# Fitting a helical minibinder to a DUF1905 protein

The binder covers a surface of strands and loops, rich in aromatic residues and dotted with charges, on a DUF1905 domain-containing protein from the Terrabacteria group. All structures and outcomes described here are predictions from computer models, with no experiment behind them.

Target sequence: MTGDALEVTGEVWYWRGPAPYHFVTVPMPQAEEIREIAAEVTYGWGMIPVSGRLGATEFTTSLWPKDGGYVVPLKDAVRRAEQIDLDDTVTVHLTIAPRDR

Starting binder, 93 residues: SELKKAEKEFDKNAHNLEDALMAIAYVYLVFVKRAEKKFGPQPKFEKKAFNIAKKYLKKVEKLGFKDRKKVKKLFMKSAREIIKAYKEAVAAN

This is the structural model for those sequences.
């Protein structure tokens, strides 16, 4: 597995921002791995572009830098397709690379 | 400039309605955390930034994502207002 191909397992949690949203936290070993290449792929205020797969559903998003690590946004369409709720444990397969465009 | 960073974030990240909503929320988070780091708790600014974000989230939700240029315009207005509020908070400290 390269630094741009990661498997993230964690519990789904809920952010109480102005748009409440669901995330999974990237564990520290993988977060450190992402940090090593962050300068090559980041944009704006530190987001990391990724392609992901959860179960049978493929998606694209960007990791948010947060609390010294990264969090994976779980979009509504992905959660509905895979019937994922708060506090479920999920495994997300991430590929870290700039998207073509 | 911060507005140029906001524009780049939108251009690279926002490809549907949900992305656009999250982009607005992320601008809010960036500046609230920046203010907290620099000055400690800033409840007046944080409430103002939250209200700005909510205003534009509602506008984007109502508009939908059929016209990406119009959505981007709303996002950039949100970013501009939050950045302005942040600068006012900096000046007050």
């Amino acid at each position: 597995m390269t630094g741009d191909a990661l498997e993230v397992t964690g519990e789904v949690w809920y952010w109480r921002g102005p748009a409440p949203y669901h995330f999974v936290t990237v564990p520290m070993p993988q977060a450190e791995e992402i940090r090593e290449i962050a300068a090559e792929v980041t944009y704006g205020w530190g987001m990391i572009p990724v392609s992901g797969r959860l179960g049978a559903t493929e998606f694209t998003t960007s990791l948010w830098p947060k609390d010294g690590g990264y969090v994976v946004p779980l979009k509504d369409a992905v959660r509905r397709a895979e019937q994922i709720d708060l506090d479920d444990t999920v495994t997300v397969h991430l590929t870290i690379a700039p998207r073509d465009r | 400039s911060e507005l140029k960073k906001a524009e780049k974030e939108f251009d690279k990240n926002a490809h549907n309605l949900e992305d656009a909503l999250m982009a607005i929320a992320y601008v809010y988070l960036v500046f609230v955390k920046r203010a907290e780091k620099k000055f400690g708790p800033q409840p007046k600014f944080e409430k103002k930034a939250f209200n700005i974000a909510k205003k534009y989230l509602k506008k984007v939700e109502k508009l939908g994502f059929k016209d990406r240029k119009k959505v981007k315009k709303l996002f950039m207005k949100s970013a501009r207002e939050i950045i302005k509020a942040y600068k006012e908070a900096v000046a007050a400290n």

Binder helices 1 and 2 surround target Trp45. Helix 2 also crosses target Trp15, Tyr21 and Trp64, while helix 3 rests on the target loop from Gly17 to Ala19. Each trial mutates the best binder so far, called the reference, and is compared with it.

## Trial 1: Lys33Glu

The predicted effect of Lys33Glu, in helix 2, is positive. The lysine has no lasting contact, whereas glutamate lies against target Lys66 and hydrogen-bonds to the backbone of target Asp67. These gains apparently outweigh the nearby negative charge of that aspartate. The variant becomes the reference.

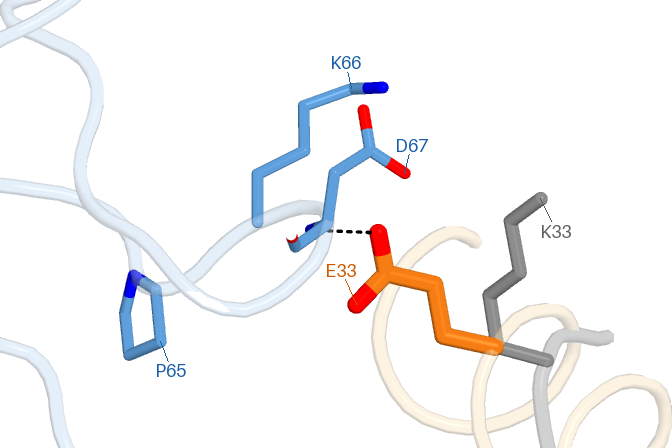
Lys33Glu beside target Pro65, Lys66 and Asp67, with the old side chain gray, the new one orange and target residues blue. Dashes in these pictures mark polar contacts in a single prediction; the text follows the consensus of the predictions, so the two can differ.

## Trial 2: Ala25Tyr

Ala25Tyr is predicted to impair binding severely. In the reference, this helix 2 alanine touches target Trp15, but the variant cannot be placed reliably on the target. A plausible inference is that a space suited to a methyl group cannot hold an aromatic ring. Alanine stays.

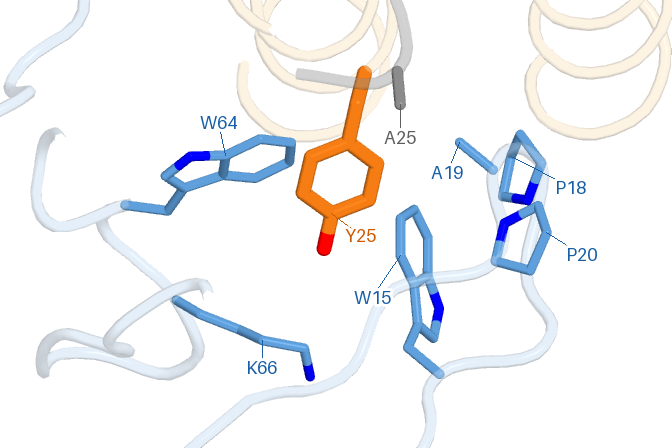
Ala25Tyr with target Trp15, Pro18, Ala19 and Trp64.

## Trial 3: Glu33Arg/Leu57Phe

Glu33Arg/Leu57Phe is a poorer predicted binder. Arginine still touches target Lys66 but lacks the hydrogen bond to target Asp67, and binder Leu29 loses its contact with that lysine. In helix 3, phenylalanine keeps leucine's contact with target Ala19 but not with Pro18. Either mutation could be responsible, and neither is kept.

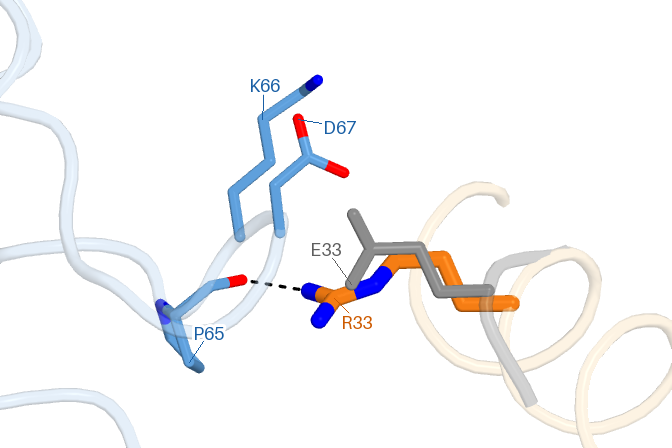
Glu33Arg near target Pro65, Lys66 and Asp67.

## Trial 4: Ala25Leu/Arg34Asn

Ala25Leu/Arg34Asn, both in helix 2, is expected to hurt greatly and is discarded. Binder Ala25 rests on target Trp15, while binder Arg34 only grazes target Trp45. The variant's placement is too uncertain to assign new contacts. Crowding at position 25 would agree with trial 2, although the asparagine may contribute.

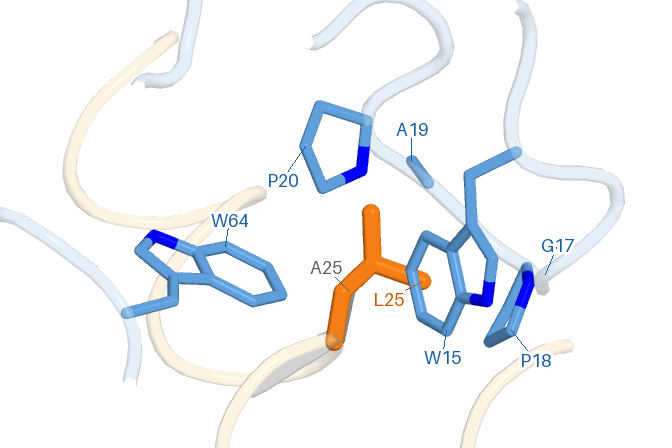
Ala25Leu, overlaid on the reference pose, with target Trp15, Pro18, Ala19 and Trp64.

## Trial 5: Tyr28Leu

For Tyr28Leu, in helix 2, the predicted effect is negative. Leucine touches target Trp15 and Pro18 just as tyrosine does, but binder Ala53 loses contact with the proline. Leucine's shape may disturb the packing of its neighbors. The reference keeps tyrosine.

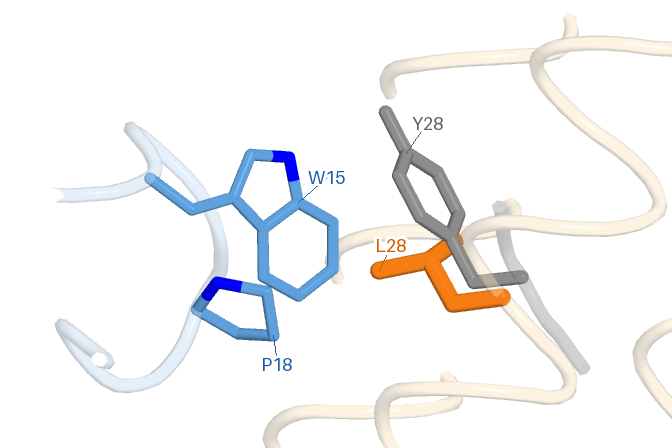
Tyr28Leu with target Trp15 and Pro18.

## Trial 6: Tyr28Val

Tyr28Val leaves predicted binding about the same and is not adopted. Valine reaches target Pro18 but not Trp15. Binder Ala25 gains contact with target Tyr21, while binder Leu57 parts from target Ala19. A ring thus seems dispensable here, though the contacts do not clearly explain why valine fares better than leucine.

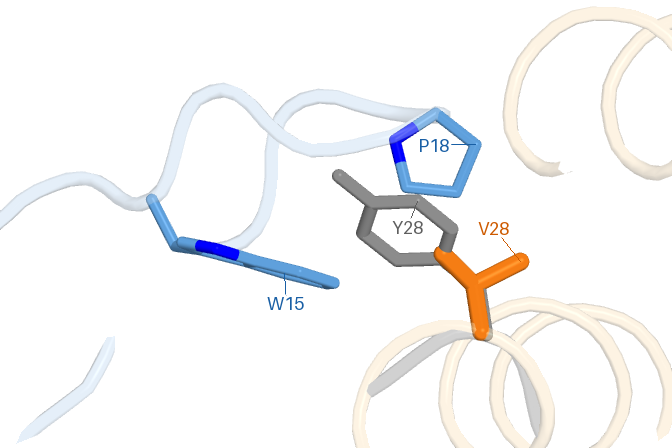
Tyr28Val with target Trp15 and Pro18.

## Trial 7: Met22Gln

The predicted effect of Met22Gln, in helix 2, is neutral. In the reference, methionine lies against target Trp64, Pro73 and Lys75. Glutamine trades target Lys75 for Tyr21 and adds a hydrogen bond to Trp64, while binder Ala25 shifts from target Trp15 to Tyr21. Similar length may let the amide stand in for methionine. The reference is unchanged.

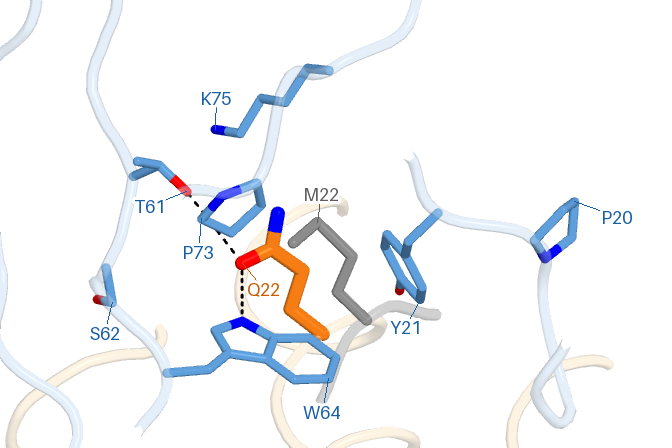
Met22Gln among target Tyr21, Trp64, Pro73 and Lys75.

## Trial 8: Met22Thr/Arg34Tyr

Met22Thr/Arg34Tyr is a much poorer predicted binder and is set aside. Threonine hydrogen-bonds to target Tyr21 and still touches Trp64, but no longer reaches target Pro73 or Lys75. Tyrosine hydrogen-bonds to target Trp45, which arginine only brushes, and binder Lys5 loses target Gly44. The new bonds may fail to repay the lost packing, but the two mutations' effects cannot be separated.

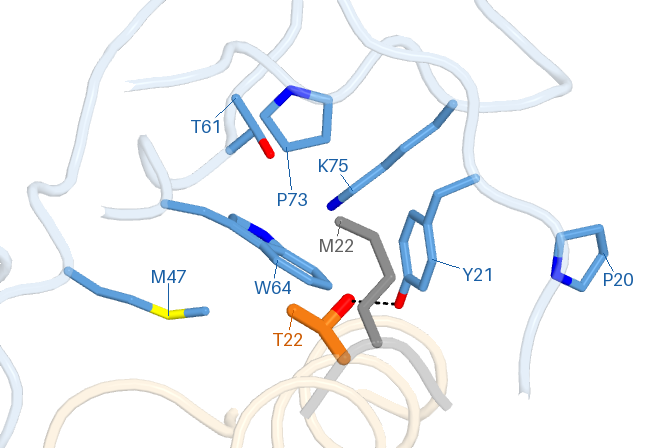
Met22Thr among target Tyr21, Trp64, Pro73 and Lys75.

## Trial 9: Val27Ala/Asp67Ser

Val27Ala/Asp67Ser is predicted to improve binding. In helix 2, alanine preserves valine's contact with target Trp45. Binder position 67 lies in a loop and makes no persistent target contact with either side chain. Elsewhere, binder Glu9 gains contact with target Tyr43. Alanine suits a helix better than valine does, which may help, but neither mutation is tested alone. Both enter the reference.

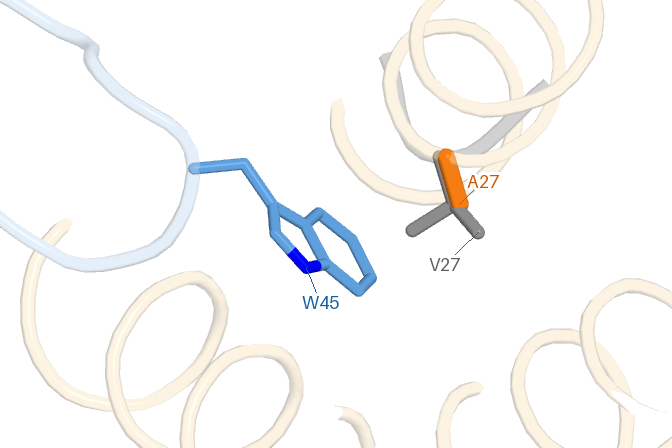
Val27Ala beside target Trp45.

## Trial 10: Ala6Leu

Ala6Leu, in helix 1, has a strongly negative predicted effect. Leucine, like alanine, touches target Trp45. However, binder Glu2 loses its hydrogen bond to that tryptophan, and binder Lys5 loses target Gly44 and Trp45. The extra bulk probably pries these neighbors away, and a new salt bridge from binder Glu33 to target Lys66 does not compensate. Alanine is retained.

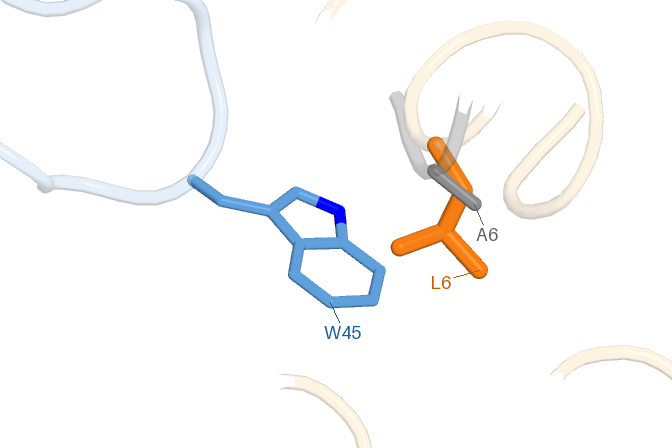
Ala6Leu beside target Trp45.

## Trial 11: Ala25Ser

Ala25Ser is expected to help. The reference alanine touches target Trp15 and Tyr21; serine keeps the first contact and hydrogen-bonds to the backbone of target Ala19. Binder Glu18 now touches and hydrogen-bonds to target Tyr21, although binder Glu9 and Met22 give up some contacts. Serine appears small enough to fit while offering a hydroxyl to the target backbone. This variant becomes the reference.

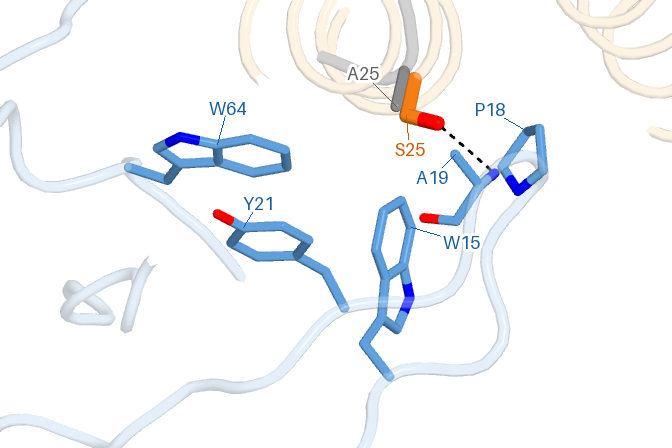
Ala25Ser with target Trp15, Ala19, Tyr21 and Trp64.

## Trial 12: Phe50Glu

Phe50Glu, in helix 3, is expected neither to help nor to hurt. Phenylalanine lies against target Gly17 and Pro18, which glutamate hardly reaches. Binder Glu9 and Lys12 gain hydrogen bonds to the backbones of target Met47 and Tyr43, respectively, while binder Glu18 loses target Tyr21. Gains and losses may cancel. Phenylalanine stays.

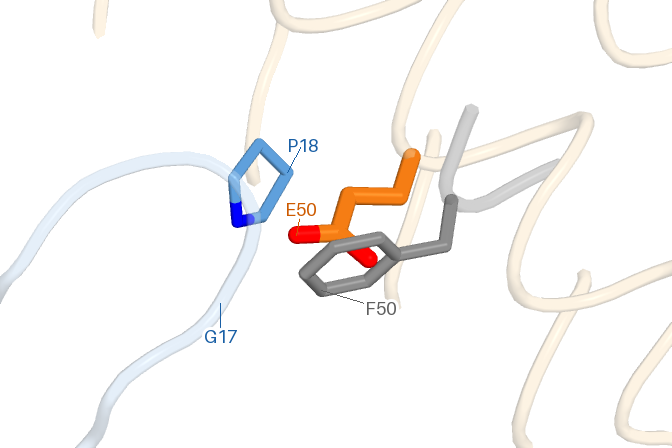
Phe50Glu near target Gly17 and Pro18.

## Trial 13: Asp19Glu/Lys54Val

With Asp19Glu/Lys54Val, predicted binding is essentially unchanged. In helix 2, the longer glutamate keeps the salt bridge to target Lys75 and adds one to target Arg99. In helix 3, valine still touches target Pro18 but cannot supply lysine's hydrogen bond to its backbone. One change may offset the other, and neither is carried forward.

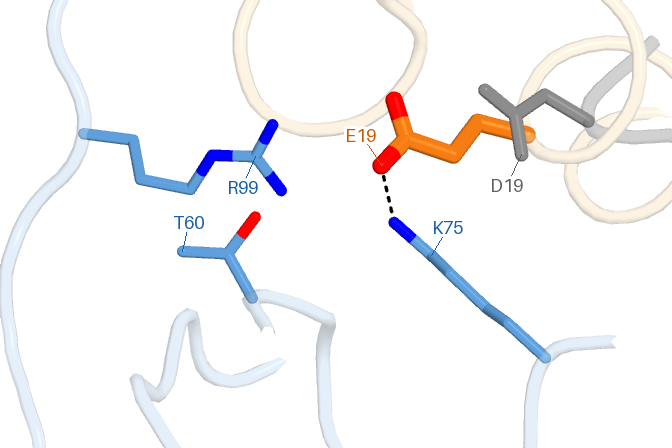
Asp19Glu with target Thr60, Lys75 and Arg99.

## Trial 14: Val32Lys

Val32Lys is a comparable predicted binder. Neither side chain at this helix 2 position engages the target consistently, which probably explains why the added charge is tolerated. Binder Glu9 gains contact with target Met47 without evident benefit. The reference stands.

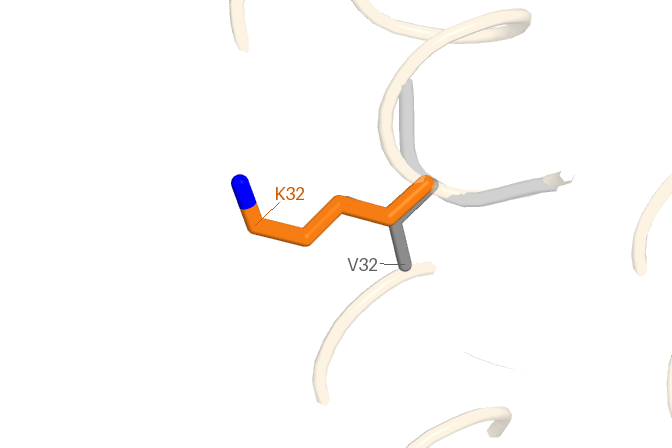
Val32Lys, with no target residue near enough to be drawn.

## Trial 15: Ala6Ile

Ala6Ile is predicted to impair binding and is not kept. Isoleucine maintains contact with target Trp45, but binder Lys5 again loses target Gly44 and Trp45. New contacts from binder Glu9 and Met22 to target Met47 do not make up the difference. The penalty is milder than with leucine, yet both results suggest limited room.

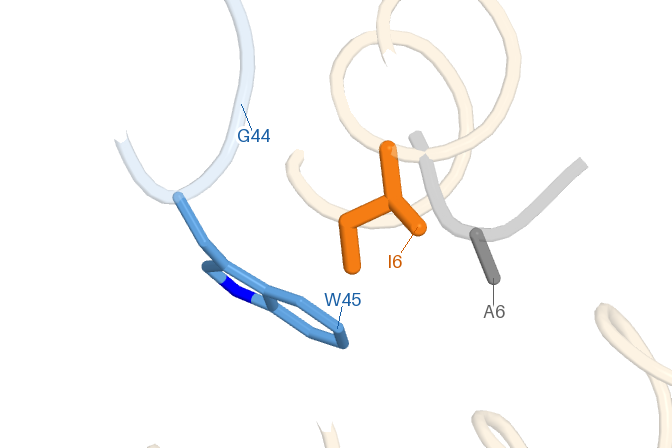
Ala6Ile beside target Gly44 and Trp45.

## Trial 16: Ala53Tyr

Ala53Tyr, in helix 3, is a far poorer predicted binder. Both side chains touch target Pro18, but binder Ser25 loses its hydrogen bond to target Ala19, and binder Glu18 parts from target Tyr21. The large ring may shift this target loop away from helix 2. Alanine remains.

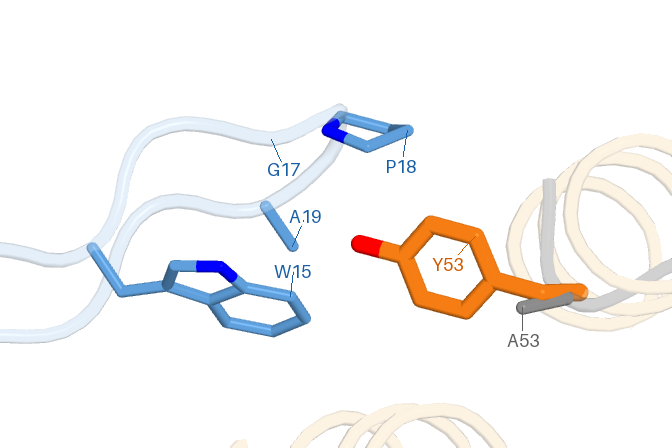
Ala53Tyr with target Trp15, Gly17, Pro18 and Ala19.

## Trial 17: Glu9Leu/Leu29Pro

The predicted effect of Glu9Leu/Leu29Pro is strongly negative. In helix 1, leucine touches target Trp45 and Met47 but lacks glutamate's hydrogen bond to the tryptophan's backbone. In helix 2, proline retains target Trp15 while losing Trp64 and Lys66, and binder Glu33 detaches from target Lys66 and Asp67. Proline probably distorts the helix, although both mutations may contribute. Neither is kept.

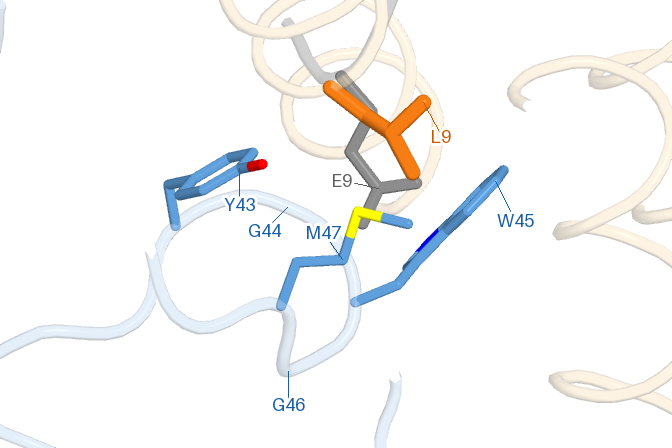
Glu9Leu beside the target loop from Tyr43 to Met47.

## The resulting design and its lessons

The best design comes from trial 11 and carries Ala25Ser/Val27Ala/Lys33Glu/Asp67Ser. It is a far better predicted binder than the starting design, and its interface is modelled with confidence.

Final binder: SELKKAEKEFDKNAHNLEDALMAISYAYLVFVERAEKKFGPQPKFEKKAFNIAKKYLKKVEKLGFKSRKKVKKLFMKSAREIIKAYKEAVAAN

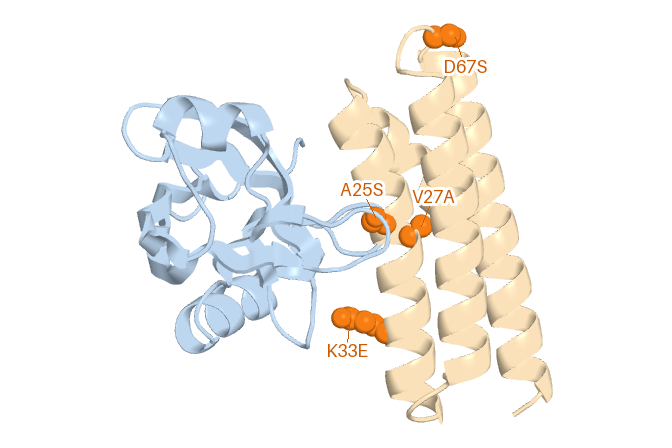
The final complex, with the target pale blue, the binder pale orange and side chains that differ from the start as orange spheres.

The predictions favor a binder that encloses target Trp45, here using Glu2, Lys5, Ala6 and Glu9 from helix 1 and Tyr26, Ala27, Val30 and Phe31 from helix 2. Binder Met22, Tyr26 and Leu29 provide hydrophobic cover for target Trp64, an acidic residue at binder position 19 pairs with target Lys75, and helix 3 rests on target Pro18. Several of these roles are inferred from modelled contacts alone.

The clearest preferences in the binder are for small side chains at close approaches: alanine at positions 6 and 53, and serine at 25, where it bonds to the target backbone. Glutamate at 33, another backbone partner, is also favored. Alanine at 27 is supported only together with serine at 67. Glutamine at 22, valine at 28, lysine at 32 and glutamate at 50 are each tolerated without gain.

The predictions argue against bulk at binder positions 6, 25 and 53 and against leucine at 28. Threonine at 22, proline at 29, arginine at 33 and the loss of glutamate at 9 also deserve caution, though each is tested only alongside a second mutation.